# Tuning a nanobody against an F-93 winged-helix protein

The target, an F-93 winged-helix domain-containing protein from Halobacteria: MALVDERKVQVLDYIHDNEPITGYDIASDKDNDIDYTQSYIYDVLGELEDEGMIEVADREPEGRKRVHYQLTENGRLLLEALDRIDP

The starting nanobody: QVQLQESGGGLVQAGGSLRLSCAASGSIFSNSIFGWYRQAPGKLRELVAAITNVGVIYYADSVKGRFTISRDNAKNTVYLQMNSLKAEDTAVYYCNAIRSAGGERVRYWGQGTQVTVSS

The predicted pose of the binder on its target:
Amino acid sequence: MALVDERKVQVLDYIHDNEPITGYDIASDKDNDIDYTQSYIYDVLGELEDEGMIEVADREPEGRKRVHYQLTENGRLLLEALDRIDP
Amino acid sequence: QVQLQESGGGLVQAGGSLRLSCAASGSIFSNSIFGWYRQAPGKLRELVAAITNVGVIYYADSVKGRFTISRDNAKNTVYLQMNSLKAEDTAVYYCNAIRSAGGERVRYWGQGTQVTVSS
Repeated sequence: MALVDERKVQVLDYIHDNEPITGYDIASDKDNDIDYTQSYIYDVLGELEDEGMIEVADREPEGRKRVHYQLTENGRLLLEALDRIDP
Repeated sequence: QVQLQESGGGLVQAGGSLRLSCAASGSIFSNSIFGWYRQAPGKLRELVAAITNVGVIYYADSVKGRFTISRDNAKNTVYLQMNSLKAEDTAVYYCNAIRSAGGERVRYWGQGTQVTVSS
């Protein structure tokens, strides 16, 4: 059973405001509203991707080859139900 | 025409249980996130629980461990099982669906069902 809790909602909110964005950028932003350690954010991103709430938007072709995430339509629908975003 | 129909509300003693049902048309059901909202007199409407078309679930902190949202795809119905009811759960409960089609998001509301928890 896949459960999206408040910490996952915080990550979805952040991605909505900054997409497309890398996990490195989310984990490195010390001023974001996400109330977790950097190492835990990578675990949350993996769970959100497995749950179908976020998806890879782009992959950097060279360098560190980081992936950029964006919300899926299901991720946007959940945030709308929570009154976090407008249609 | 009613596109979402709630049922199952009523009067119940504190500590008791109720199950709410939300019947939807098949076209609404298959591609929607469903939410149960509640509104008590003089208060803002709040999301209680939500379930996506793939079974990902959210609960408000105030109901975690007491309420369970589920969906029955064969009956095009979403349920809210409410256990360990408290006086503060007294409200009108609304079913809501948000469906995405053609780049537009469309929201549907039911008419509501009253839940009253007595001491």

The site has two neighboring parts: the target's N-terminal stretch from Met1 to Val9, and a C-terminal helix bearing Leu77, Leu78, Ala81 and Leu82 alongside acidic Glu73 and Glu80. The binder's CDR2 lies along the first, while CDR1, CDR3 and some framework residues meet the second. Numbering is sequential along each chain, with no antibody scheme.

All structures and binding effects here come from computation, not experiment. Each round compares one mutation with the reference, the best design so far.

## Round 1: leucine in place of Ile98

Honestly, leucine at this CDR3 position looks like a wash for predicted binding. Both isomers rest against the target's Leu77, Glu80 and Ala81, so the branch point seems to matter little. The starting design remains the reference.

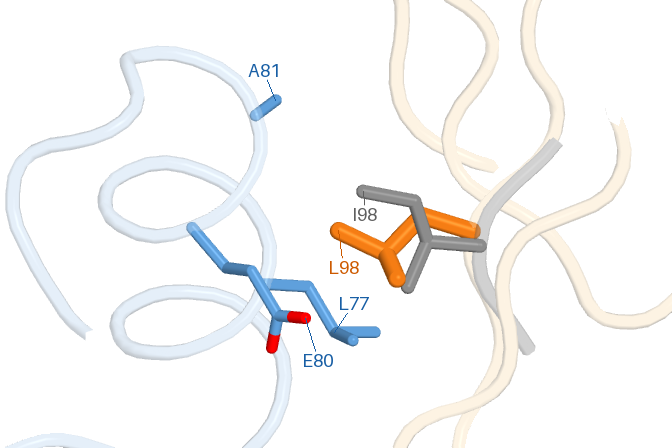
Leucine (orange) replaces Ile98 (gray) beside the target's Leu77, Glu80 and Ala81 (blue). These views use one predicted model apiece and draw its polar contacts as dashes; the text goes by what most predictions agree on, which may be fewer bonds.

## Round 2: phenylalanine in place of Ile33

With phenylalanine here in CDR1, the binder is predicted to bind less avidly. The ring meets the target's Leu77 and Leu78, as isoleucine does, but the binder's Arg105 loses its hold on the target's Asp86 and Pro87. The extra bulk may shift how the binder sits. Ile33 stays.

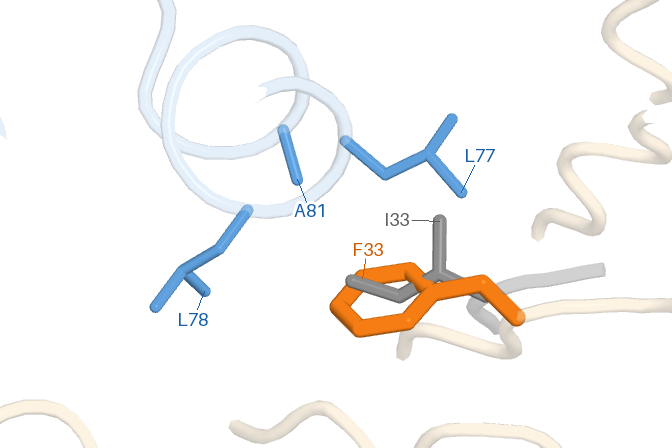
Phenylalanine replaces Ile33 near the target's Leu77, Leu78 and Ala81.

## Round 3: serine in place of Arg105

Serine, placed in the reference's CDR3, shifts predicted binding favorably. Arginine forms a salt bridge with the target's Glu80, lies against Leu77 and Pro87, and hydrogen-bonds to the Asp86 backbone. Serine makes just a hydrogen bond to Glu80. Elsewhere, the binder's Asn53 gains a hydrogen bond to the target's Asn74, while its Ile98 leaves the target's Leu77.

These contacts do not readily explain the gain, though holding a long, flexible arginine still may cost more than its contacts repay. Ser105 joins the reference.

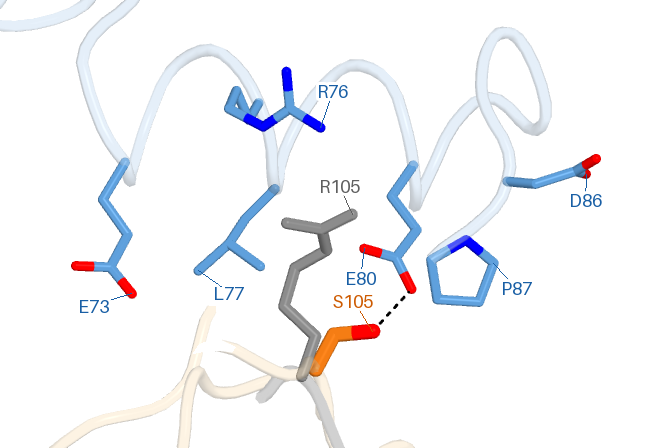
Serine replaces Arg105 near the target's Leu77, Glu80, Asp86 and Pro87.

## Round 4: isoleucine in place of Tyr58

This CDR2 mutant looks like a step backward in predicted binding. Tyrosine spans the target's Val9 and Leu82, linking both parts of the site. The shorter isoleucine keeps Leu82 but trades Val9 for Val4, and the binder's Val56 slips off the target's Ala2. Lost reach may be the cost, and Tyr58 stays.

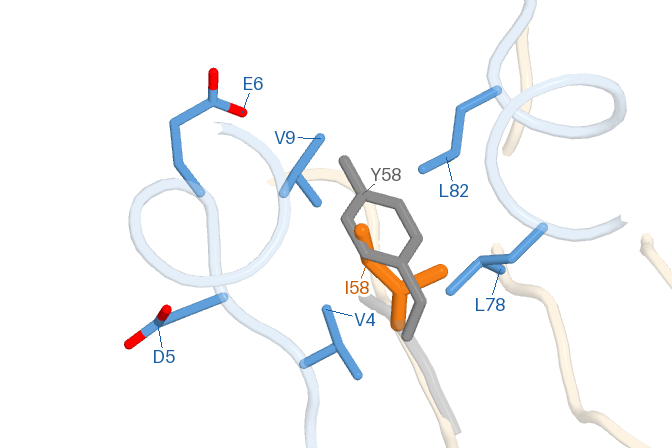
Isoleucine replaces Tyr58 near the target's Val4, Val9 and Leu82.

## Round 5: tyrosine in place of Val56

With tyrosine at this CDR2 position, the binder is expected to bind far less avidly. Valine touches the target's Ala2 and Glu51. Tyrosine adds Val4, Met53, Leu78 and a hydrogen bond to Glu51, but the binder's Asn53 loses its bond to the target's Asn74. More contact need not mean a better fit: the ring may wedge the loop out of position. Val56 is kept.

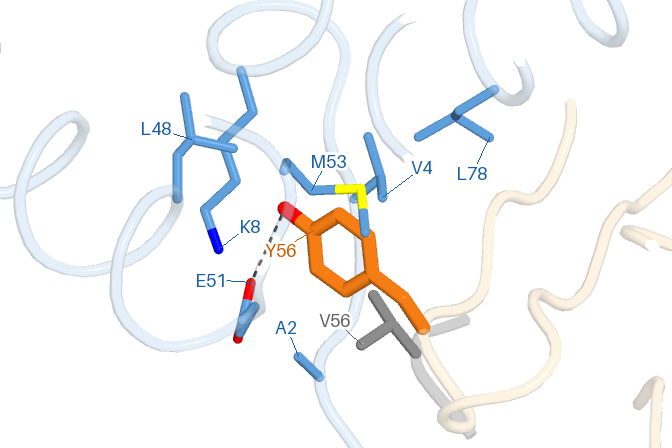
Tyrosine replaces Val56 among the target's Ala2, Val4, Glu51, Met53 and Leu78.

## Round 6: asparagine in place of Tyr58

Asparagine here leaves predicted binding about where it was. Like isoleucine, it keeps the target's Leu82 and gives up Val9, and the binder's Val56 again leaves the target's Ala2. Its amide, however, hydrogen-bonds to the target's Val4 backbone, which may repay the lost packing. The reference is unchanged.

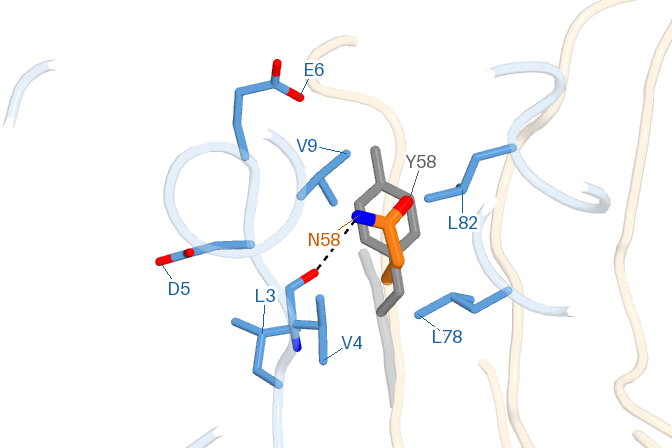
Asparagine replaces Tyr58 near the target's Val4, Val9 and Leu82.

## Round 7: phenylalanine in place of Ile98

The phenylalanine mutant looks like a setback for predicted binding. It keeps isoleucine's contacts with the target's Glu80 and Ala81, and a few new ones appear elsewhere. But the binder's Asn53 loses its bond to the target's Asn74, and its Val56 lets go of the target's Ala2 and Glu51. A ring in CDR3 may tilt the binder enough to loosen CDR2. Ile98 stays.

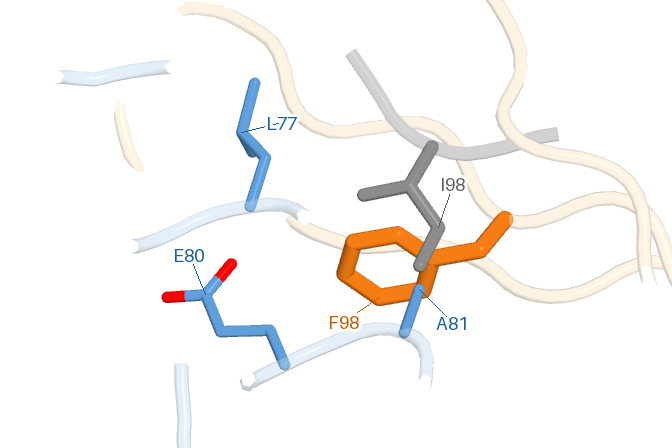
Phenylalanine replaces Ile98 beside the target's Leu77, Glu80 and Ala81.

## Round 8: proline in place of Ile57

With proline here in CDR2, the model suggests the binder may well bind just as before. Isoleucine lies against the target's Met1 and Leu3, and its backbone hydrogen-bonds to those of Ala2 and Val4. Proline, which lacks an amide hydrogen, keeps no lasting contact, and a few others fade too. New packing by the binder's Thr52 on the target's Met53 and Leu78, and by its Tyr58 on Leu78, may compensate. Ile57 is retained.

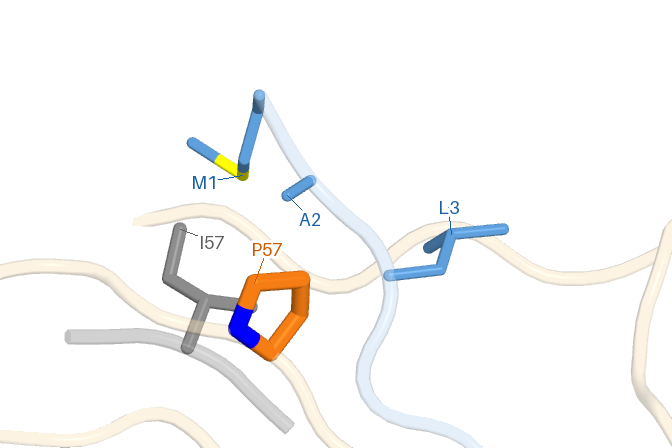
Proline replaces Ile57 beside the target's Met1, Ala2 and Leu3.

## Round 9: aspartate in place of Tyr58

Aspartate at this position shifts predicted binding sharply for the worse. The mutant has no reliable modelled placement, so nothing can be compared with tyrosine's contacts. Since the similarly sized asparagine is tolerated, charge is the likely problem: a carboxylate would sit among the target's hydrophobic Val9 and Leu82, near acidic Asp5 and Glu6. Tyr58 stays.

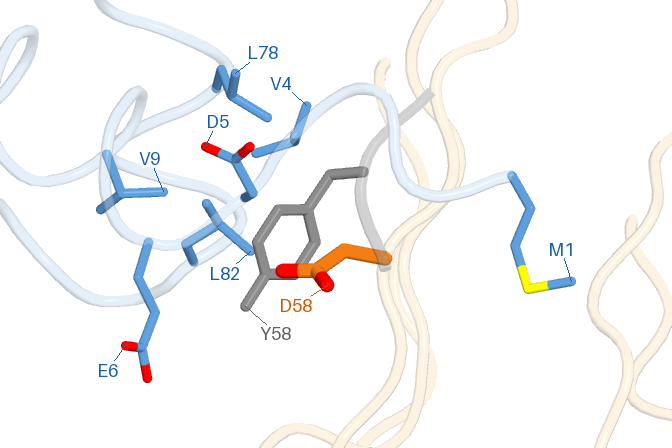
Aspartate replaces Tyr58 near the target's Asp5, Glu6, Val9 and Leu82.

## Round 10: methionine in place of Ser100

Honestly, this CDR3 mutant looks like an improvement in predicted binding. Serine touches and hydrogen-bonds to the target's Glu73. Methionine gives up the bond but lies across both Glu73 and Leu77. Covering that leucine is plausibly worth more than a polar bond that water could also supply. Met100 joins Ser105 in the reference.

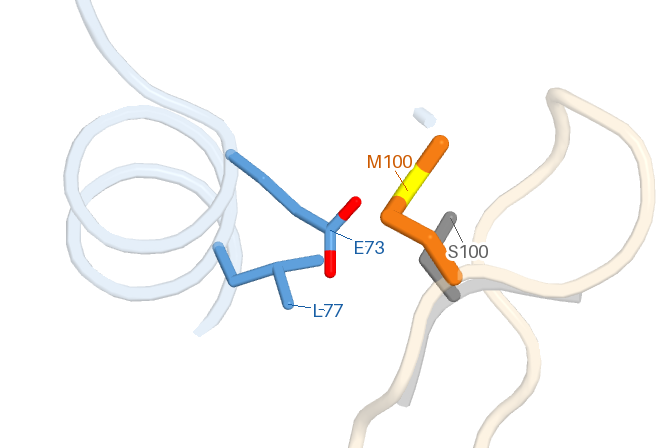
Methionine replaces Ser100 beside the target's Glu73 and Leu77.

## Round 11: leucine in place of Ile33

With leucine here, the binder is predicted to bind more avidly. It keeps isoleucine's hold on the target's Leu77 and Leu78 and drops a contact with Asn74. Around it, the binder's Thr52, Tyr58 and Ile98 gain the target's Asn74, Leu78 and Leu77, respectively. Leucine's shape seems to let its neighbors settle against the helix without phenylalanine's bulk. Leu33 is carried forward.

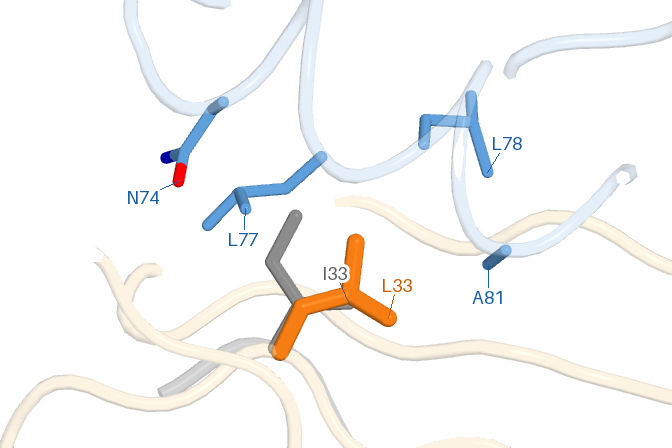
Leucine replaces Ile33 near the target's Asn74, Leu77 and Leu78.

## Round 12: valine in place of Tyr58

Valine, placed in the updated reference, shifts predicted binding unfavorably. It retains the target's Leu78 and Leu82 but misses Val9. The binder's Leu47 also loses the target's Ala81, and its Val56 trades the target's Ala2 for Met53. Like isoleucine, valine apparently lacks both tyrosine's reach and asparagine's compensating hydrogen bond. Tyr58 remains.

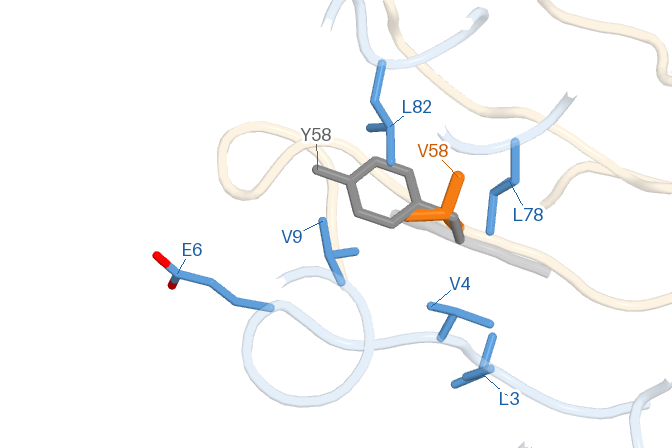
Valine replaces Tyr58 near the target's Val9, Leu78 and Leu82.

## Round 13: leucine in place of Ile98

In this newer background, the leucine mutant again looks like a wash for predicted binding. Isoleucine now touches the target's Leu77 and Ala81, and leucine adds Glu80 to no evident benefit. Either medium aliphatic side chain seems to suffice, so Ile98 stays.

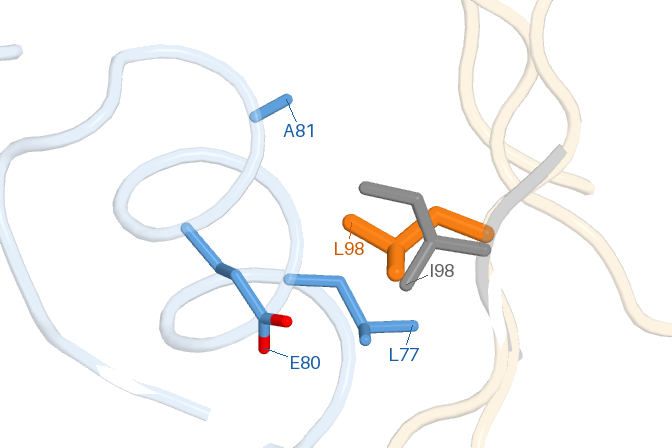
Leucine replaces Ile98 next to the target's Leu77, Glu80 and Ala81.

## Round 14: valine in place of Ile57

With valine here, the binder is expected to bind much as before. Packing on the target's Met1 and Leu3 survives, as do the backbone bonds to Ala2 and Val4. Isoleucine's extra carbon appears dispensable, and the reference stands.

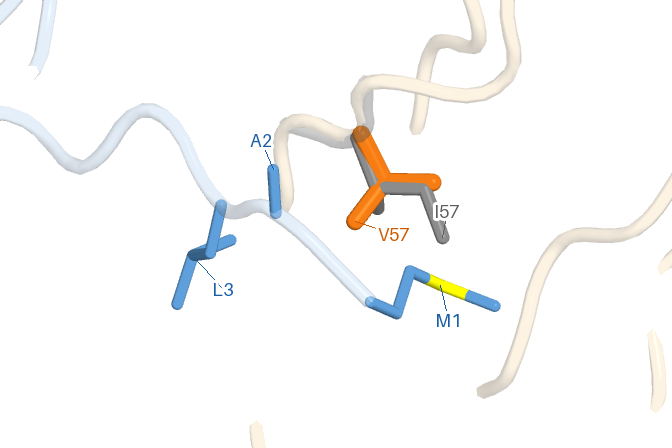
Valine replaces Ile57 beside the target's Met1, Ala2 and Leu3.

## Round 15: leucine in place of Thr52

Leucine at this CDR2 position weakens predicted binding. It keeps threonine's contact with the target's Asn74 and adds Met53. Nearby packing rearranges, with the binder's Val56 moving from the target's Ala2 to Val4 and Met53, and the binder's Asn53 loses its bond to the target's Asn74. The larger side chain may crowd that polar pairing. Thr52 is kept.

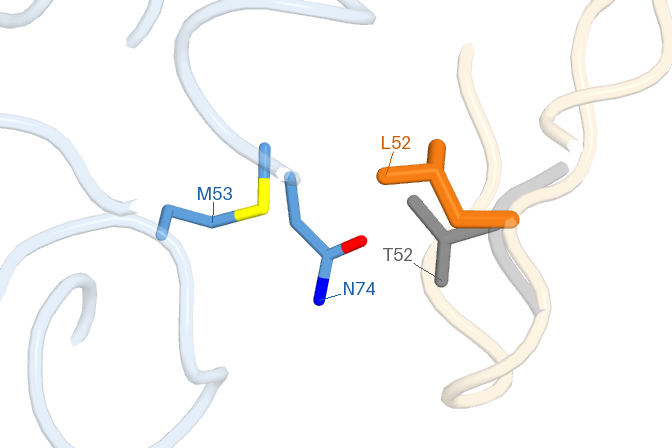
Leucine replaces Thr52 near the target's Met53 and Asn74.

## Round 16: aspartate in place of Gly55

This CDR2 mutant looks like a draw in predicted binding. Both residues only graze the target's Ala2, so the new charge probably stays in water. Added packing by the binder's Tyr37 and Ile98 on the target's helix brings no clear gain, and Gly55 stays.

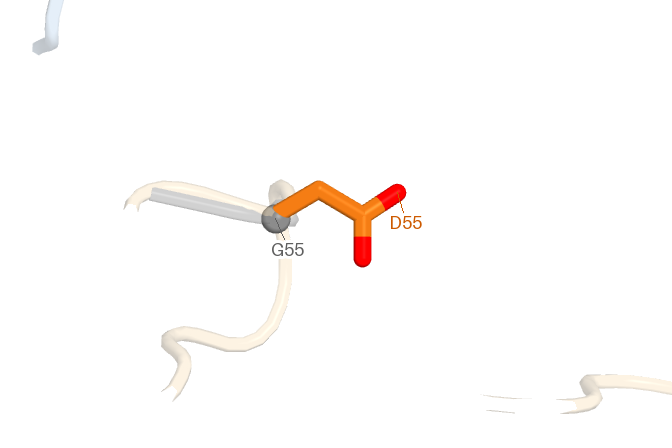
Aspartate replaces Gly55, with no target residue close enough to be drawn.

## Round 17: valine in place of Tyr59

With valine at this end of CDR2, the binder is predicted to bind about as well as before. Tyrosine rests on the target's Leu3, whereas valine merely brushes Leu3 and Val4. That peripheral contact seems to contribute little. The reference keeps Tyr59.

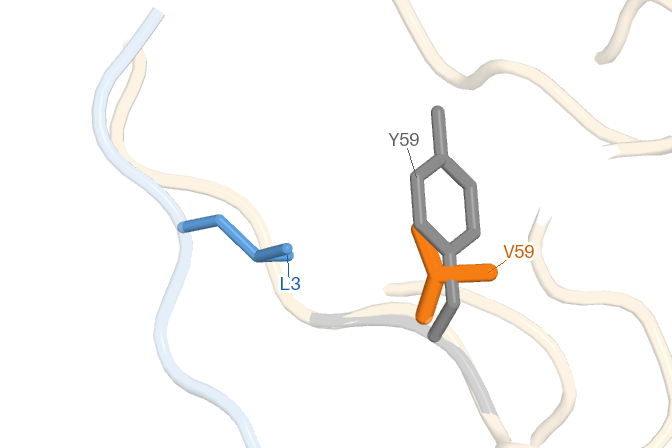
Valine replaces Tyr59 beside the target's Leu3.

## Round 18: arginine in place of Leu33

Arginine, placed here in the reference, shifts predicted binding strongly for the worse. Leucine nestles against the target's Leu77 and Leu78, whereas the mutant cannot be placed on the target with confidence. Burying a long, charged side chain in that hydrophobic patch is probably too costly. Leu33 stays.

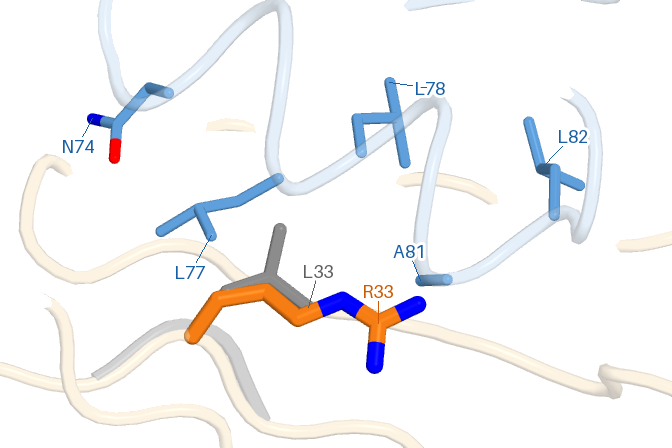
Arginine replaces Leu33, laid onto the earlier design's pose near the target's Leu77 and Leu78.

## The final design

The best design carries serine in place of Arg105, methionine in place of Ser100 and leucine in place of Ile33. Its predicted binding is far better than the starting design's, though the modelled interface is only moderately certain.

Its sequence: QVQLQESGGGLVQAGGSLRLSCAASGSIFSNSLFGWYRQAPGKLRELVAAITNVGVIYYADSVKGRFTISRDNAKNTVYLQMNSLKAEDTAVYYCNAIRMAGGESVRYWGQGTQVTVSS

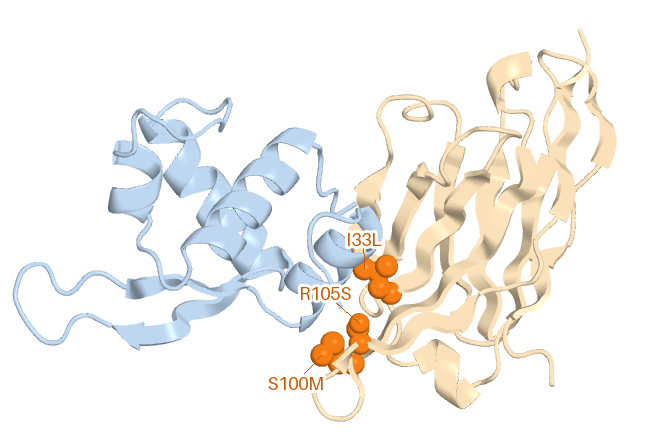
The final complex shows the target in pale blue, the binder in pale orange and the changed side chains as orange spheres.

## What this target wants

The predictions favor covering the target's Leu77, Leu78, Ala81 and Leu82 with well-fitted hydrophobic side chains. On the binder, that means leucine at 33, isoleucine or leucine at 98 and methionine at 100, supported by the untested framework Leu47. Position 58 favors tyrosine, which reaches the target's Val9, or asparagine, which bonds to its Val4 backbone.

At the polar rim, serine is favored over arginine at binder position 105, facing the target's Glu80. Compact Thr52 and Val56 fare better than the larger residues tried, perhaps by preserving the bond from the binder's Asn53 to the target's Asn74. Binder positions 55, 57 and 59 tolerate the changes tested.

The predictions argue against aromatic rings at binder positions 33, 56 and 98, against valine or isoleucine at 58, and strongly against bringing charge into the hydrophobic patch with arginine at 33 or aspartate at 58.